Student: The target is an ABM domain-containing protein from bacteria.

Target sequence: MIVLTGILRCATQAEADIVRRLLPEHTRLTHAETGCLAFEVTVTDDPLIWRVEEQFSDRETFAAHQQRTRASAWGEATRAIVREYEITEVNAE

Starting minibinder: SNHVLTPAREKFAKKVFNKIKKAGDKELESKFKLYLRKLKAGEIRNVEFIRRLVALVMELKRRQ

The two are predicted to dock like this:
Amino acid sequence: MIVLTGILRCATQAEADIVRRLLPEHTRLTHAETGCLAFEVTVTDDPLIWRVEEQFSDRETFAAHQQRTRASAWGEATRAIVREYEITEVNAE
Amino acid sequence: SNHVLTPAREKFAKKVFNKIKKAGDKELESKFKLYLRKLKAGEIRNVEFIRRLVALVMELKRRQ
């Protein structure tokens, strides 16, 4: 199981507005992915800081998610937004 | 949405439950059922549900 935790650190309100606008469809598409066990992106008390929590079945399904994300409208529009992520692998077999 | 079982989440949950049942561990079985009820009731979210199931698997391994 792949676990990602961290934040999106928006530099400006314009970046946060992009996240707010595009997140619903990105979340819907991510939840539909075969290997997505959970995916949550939520604003913190700081309107520029978004908590990211992701859980995927394995490395292959996580890589497929990353590839789809890079090619998506979300990936294009959020490219410049700073990501501060920690990725760990957990054996839940 | 954040408290609904998707096909991927359902498959993982079934795998965890089957491991617990095969071990005959009634305490962990009760915890699994409680966590599933809490998810369906919207009392916990999908991320927390999966974290708790992983914790059940780790505890099962420790007891074996």
């Amino acid at each position: 199981m792949i676990v990602l935790t961290g934040i999106l650190r928006c530099a400006t309100q314009a970046e946060a507005d992009i996240v707010r606008r595009l997140l619903p469809e990105h979340t819907r598409l991510t939840h539909a992915e075969t290997g997505c066990l959970a995916f949550e992106v939520t604003v913190t008390d700081d309107p520029l800081i978004w908590r990211v929590e992701e859980q995927f079945s394995d490395r292959e399904t996580f890589a497929a998610h990353q590839q789809r994300t890079r090619a998506s409208a979300w990936g294009e529009a959020t490219r410049a937004i700073v990501r501060e992520y920690e990725i760990t692998e957990v054996n839940a077999e | 949405s954040n408290h609904v079982l998707t096909p991927a989440r359902e498959k993982f949950a079934k795998k965890v439950f089957n491991k617990i049942k095969k071990a005959g561990d009634k305490e962990l079985e009760s915890k699994f059922k409680l966590y599933l009820r809490k998810l369906k009731a919207g009392e916990i979210r999908n991320v927390e549900f999966i974290r708790r199931l992983v914790a059940l698997v780790m505890e099962l391994k420790r007891r074996q």

All structures and binding effects here are computed, not measured.

The first trial is K61R. Binder K61, in helix 3, hydrogen-bonds to the backbone of target N91 and E93. Is predicted complex formation favoured or disfavoured?

Tutor: Disfavoured, so the starting design remains our template, the best design so far. Arginine keeps both bonds, while binder N2 loses contact with target E40. The local contacts don't explain the decline.

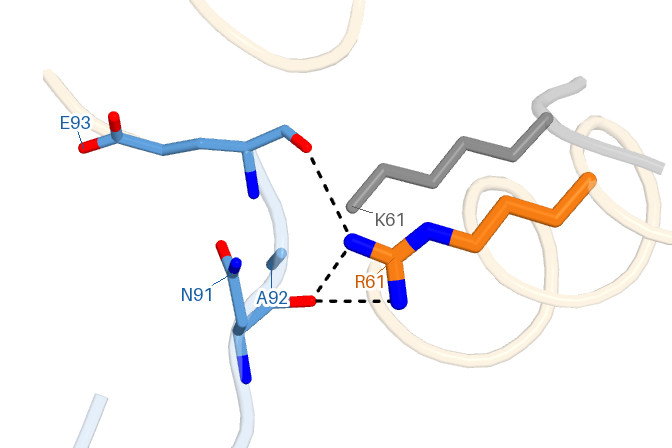
K61R with target N91, A92 and E93; the old side chain is gray, the new one orange and target residues blue. Here and below, any dashes link polar atoms that lie close in one sampled model; the discussion ignores those that don't recur across predictions.

Student: Binder T6, in a loop, grazes target H31 and C36. Would T6F give a stronger or weaker binder?

Tutor: Stronger, by prediction, and it becomes the template. The ring rests against target H31 and L37, probably burying more nonpolar surface. Binder A8 gains contacts with target C36 and L37, and binder N46 replaces R9 in bonding to the L37 backbone.

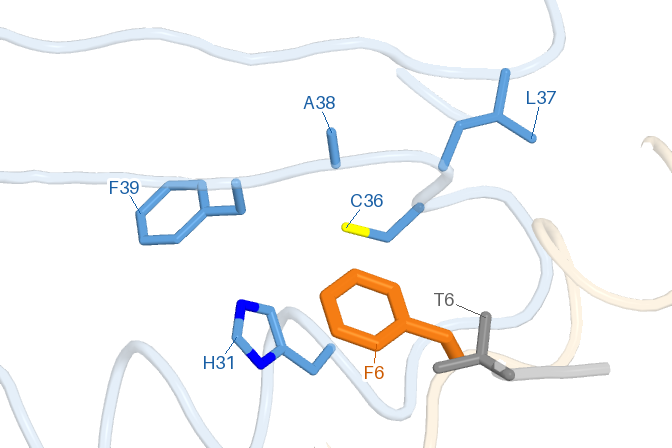
T6F with target H31, C36 and L37.

Student: Binder R9, in helix 1, now only brushes target C36 and L37. Is R9M a poorer binder than the template?

Tutor: Yes, it is predicted to be poorer. Methionine packs against target L37, but binder A8 and N46 lose their contacts with that residue, which may outweigh the gain.

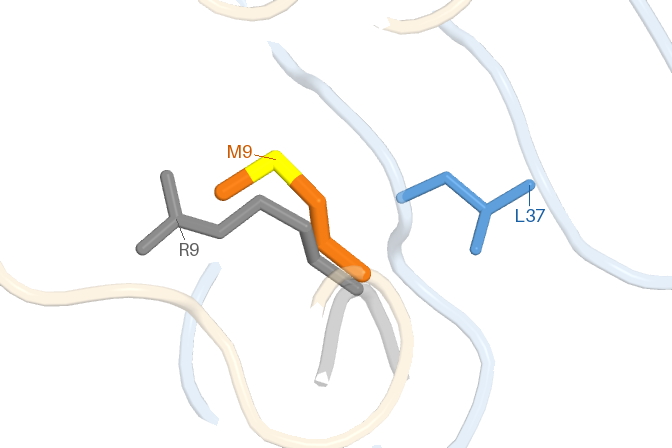
R9M with target L37.

Student: Binder I50, in helix 3, sits against target M1, L37 and Q55. How does predicted affinity change with I50F?

Tutor: It falls sharply, so I50 stays. Of those partners, phenylalanine keeps only L37, and binder A8 and R45 lose packing too. The ring is probably too bulky for this spot.

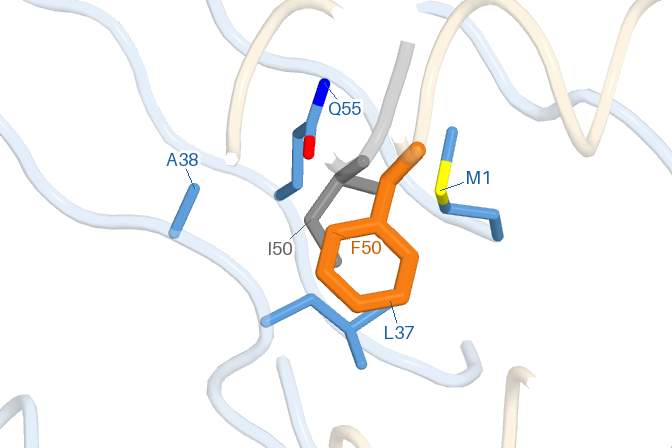
I50F with target M1, L37, A38 and Q55.

Student: Back at binder R9, on the fringe of target C36 and L37, does R9K favour or disfavour complex formation?

Tutor: It strongly disfavours it in the prediction. Lysine makes equally little contact, and binder A8 and N46 again lose their hold on target L37. Why so conservative a substitution costs so much is unclear.

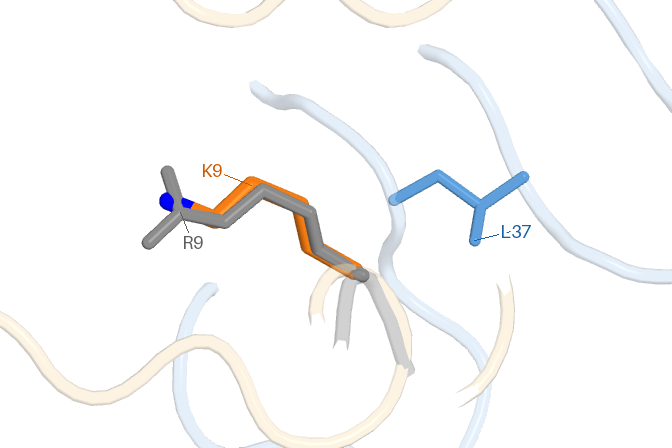
R9K with target L37.

Student: R9G removes that lightly touching side chain altogether. Would you call the result stronger or weaker?

Tutor: Stronger, as modelled, and G9 joins the template. Glycine hardly touches the target, but binder N2 now meets target E40 and binder F6 reaches target C36, while binder A8 and F12 give up some packing. Removing a long side chain may let this segment settle differently.

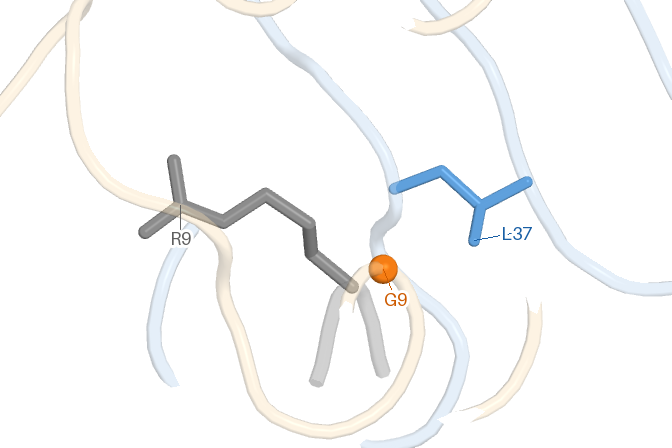
R9G with target L37.

Student: Binder K61 bonds to the backbone of target N91 and E93. Is K61H a poorer binder than the template?

Tutor: No, it is predicted to be equivalent, and we keep K61. Histidine retains only the E93 bond, suggesting that the one to N91 is dispensable.

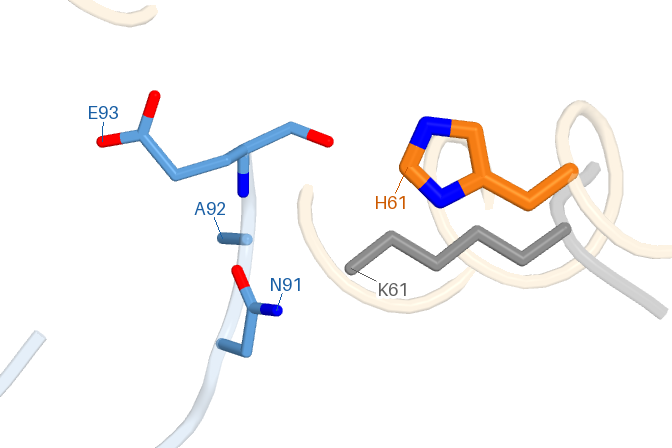
K61H with target N91, A92 and E93.

Student: Binder V47, in helix 3, contacts target A38, E40 and E53, and its backbone bonds to target Q55. What does V47L do to predicted affinity?

Tutor: It falls. Leucine touches all those residues but loses the hydrogen bond, and binder I50 and N2 part from target M1 and E40, respectively. The longer side chain may nudge the helix out of position.

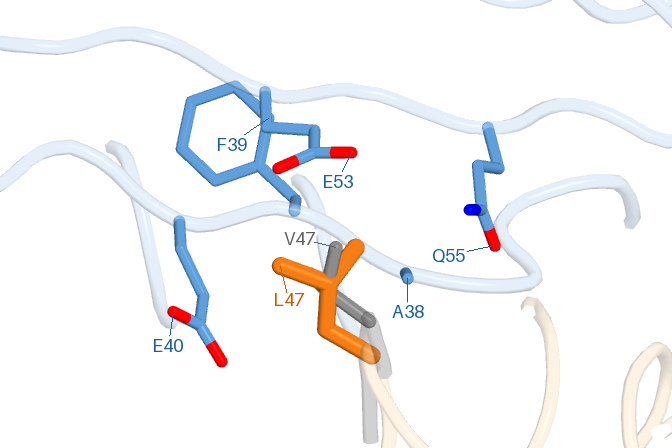
V47L with target A38, E40, E53 and Q55.

Student: The next trial combines A8L, V47E and R51H. Binder A8 lies against target G35, binder V47 against target A38, E40 and E53, and binder R51 forms a salt bridge with that E53. Is complex formation favoured or disfavoured?

Tutor: Heavily disfavoured in the prediction, which finds no reliable bound arrangement. Leucine could crowd target G35, glutamate would face acidic neighbours, and histidine would probably forfeit the salt bridge. The trial cannot separate these possibilities.

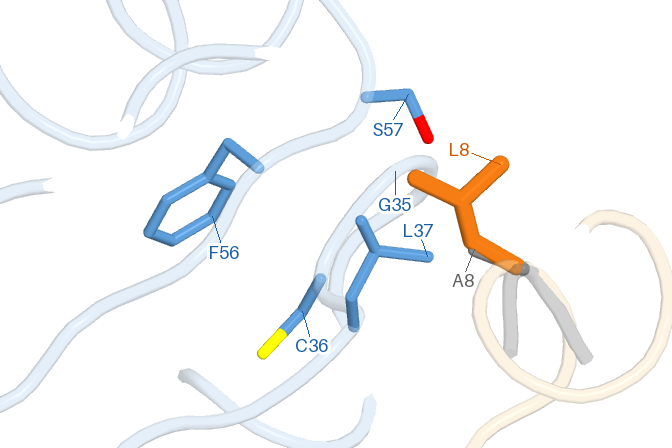
A8L, laid onto the template's pose, with target G35, C36 and L37.

Student: Now take G9V, R45Y and K61R together. Binder G9 skims target C36 and L37, the binder's loop residue R45 forms a salt bridge with target E40, and binder K61 bonds to target N91 and E93. Stronger or weaker?

Tutor: Much weaker, by prediction. Valine meets L37 and arginine keeps the backbone bonds, but tyrosine scarcely reaches E40. The lost charge pair is a plausible cause, although K61R already hurts alone and valine may contribute.

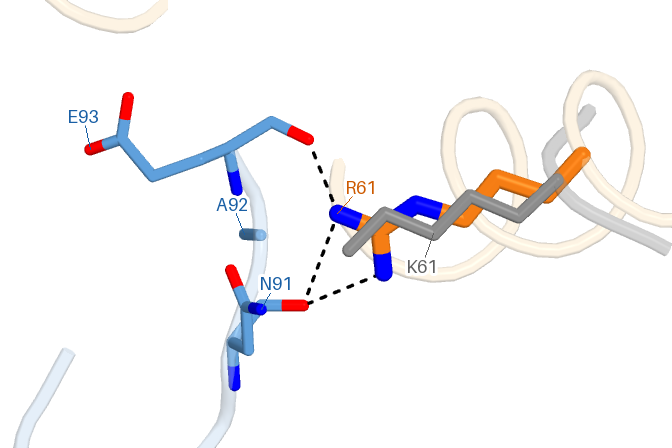
K61R with target N91, A92 and E93.

Student: Binder K19, in helix 1, leans on target E93. Is K19R a poorer binder than the template?

Tutor: No, predicted binding is equivalent, so K19 stays. Arginine hydrogen-bonds to the E93 backbone, but a bond at the very end of the target chain may be worth little.

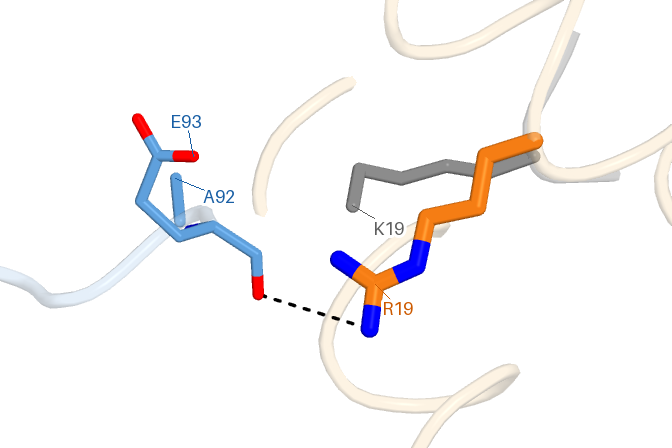
K19R with target A92 and E93.

Student: I50S puts a small polar residue where the binder's isoleucine meets target M1, L37 and Q55. What happens to predicted affinity?

Tutor: It holds steady, and the template is unchanged. Serine hydrogen-bonds to Q55, while binder A8 and F12 pick up contact with target L37, perhaps compensating for the lost packing. This position seems to tolerate shrinking better than enlargement.

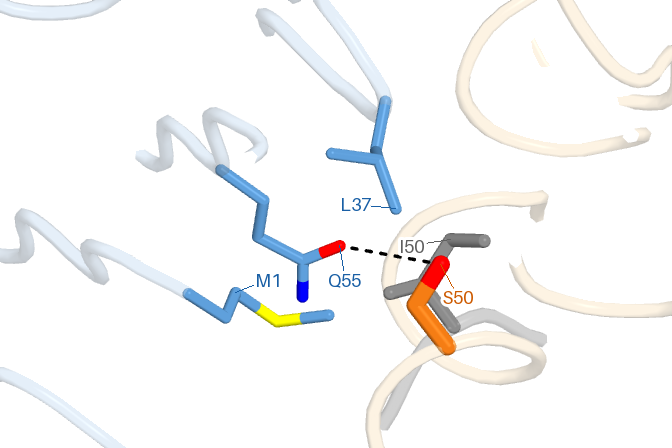
I50S with target M1, L37 and Q55.

Student: Consider N2H, F12Y and M58F. Binder N2 touches target E40, binder F12 touches target M1 and A92, and binder M58 grazes target V90, N91 and A92. Is complex formation favoured or disfavoured?

Tutor: Neither; it is predicted to be about the same, and none is adopted. Tyrosine keeps the packing and bonds to the A92 backbone, and phenylalanine meets V90. Histidine has no lasting contact, however, and binder F6 loses target L37. Gains and losses may cancel.

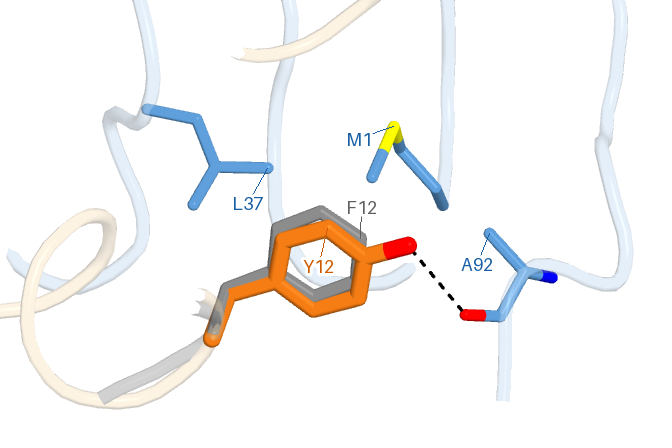
F12Y with target M1, L37 and A92.

Student: Binder F6 lies against target H31, C36 and L37. Would F6T, restoring the original residue, make a stronger or weaker binder?

Tutor: Stronger, as computed, and this is the new template. Threonine touches H31 and hydrogen-bonds to the backbone of C36 and L37. Binder N2 and K19 also gain bonds to target E40 and E93, respectively. Phenylalanine does better alongside binder R9, and threonine alongside G9, so glycine may let the loop take fuller advantage of threonine's hydrogen bonding.

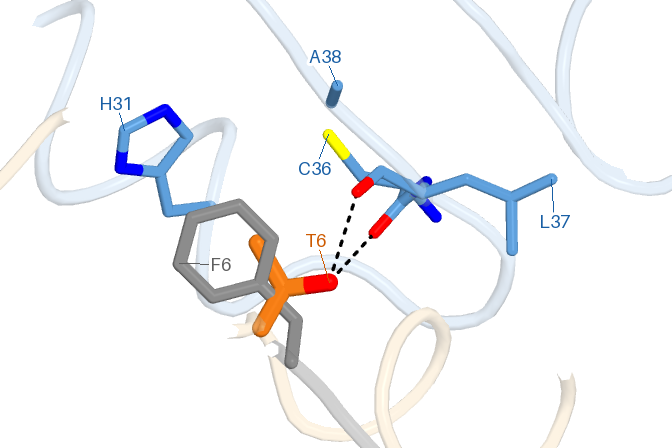
F6T with target H31, C36 and L37.

Student: Next come K38Q, N46A and M58Q. Binder K38, in helix 2, has no stable target contact, binder N46 brushes target A38 and Q55, and binder M58 now rests on target N91. Is this variant a poorer binder?

Tutor: No, it is predicted to be better, and all three enter the template. Binder Q58 bonds to the target N91 backbone as binder K61 lets go of it. The binder's Q38 still has no steady contact, and its A46 remains marginal. The new bond may help, but no substitution is tested alone.

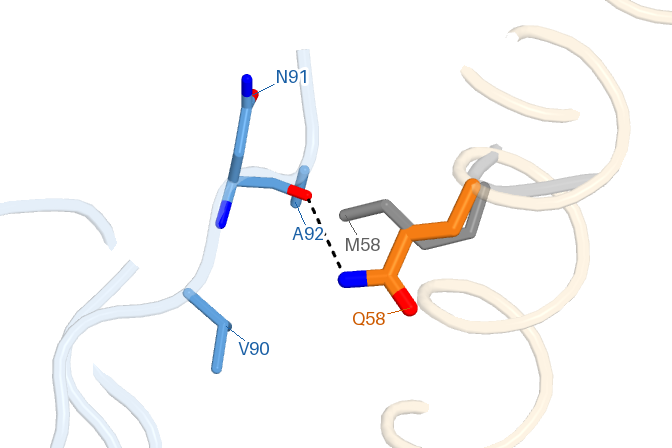
M58Q with target V90, N91 and A92.

Student: Binder N2 bonds to target E40, binder A8 nestles against target G35 and L37, and binder G9 skims target C36 and L37. How does predicted affinity respond to N2K, A8Y and G9V?

Tutor: It falls steeply, and no dependable pose emerges from which to read contacts. Larger residues at binder positions 8 and 9 may obstruct helix 1's approach, though N2K could also matter.

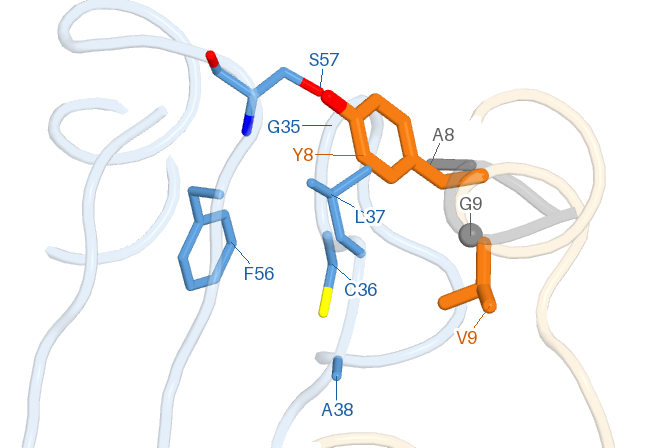
A8Y and G9V, laid onto the template's pose, with target G35, C36 and L37.

Student: Which design is best overall?

Tutor: The current template, carrying R9G, K38Q, N46A and M58Q. It is predicted to bind far better than the start, with a confidently modelled interface.

Its sequence: SNHVLTPAGEKFAKKVFNKIKKAGDKELESKFKLYLRQLKAGEIRAVEFIRRLVALVQELKRRQ

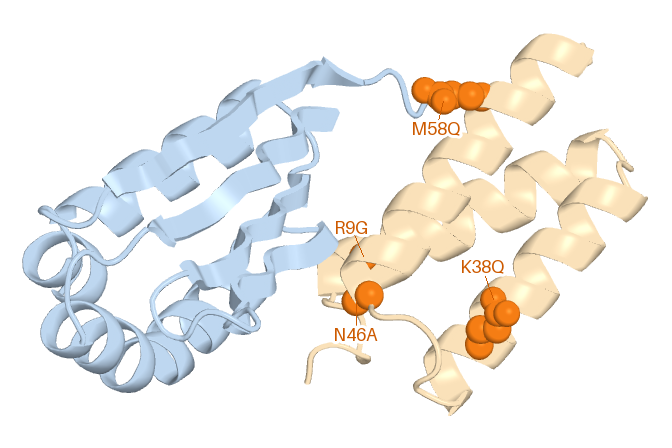
The final complex, with the target pale blue, the binder pale orange and side chains that differ from the start as orange spheres.

Student: What does this target want from a binder?

Tutor: Near target H31 and G35 to L37, the predictions favour small binder residues: a hydrogen-bonding T6 paired with G9, and A8 beside them. Binder V47 and I50 supply compact packing against the target's strands, though serine is tolerated at 50.

Target E40 and E53 are met by positive charges from binder R45 and R51, with binder N2 adding a hydrogen bond to E40. Binder F12, V54 and V57 give nonpolar cover around target M1 and A92, while binder Q58 and K61 donate hydrogen bonds to the backbone of target N91 and E93. Several of these roles rest on modelled contacts rather than isolated substitutions.

The predictions argue against methionine or lysine at binder position 9, leucine at 47, phenylalanine at 50 and arginine at 61. Bulk at 8 and removal of either salt bridge also look risky, although that evidence comes only from combined substitutions.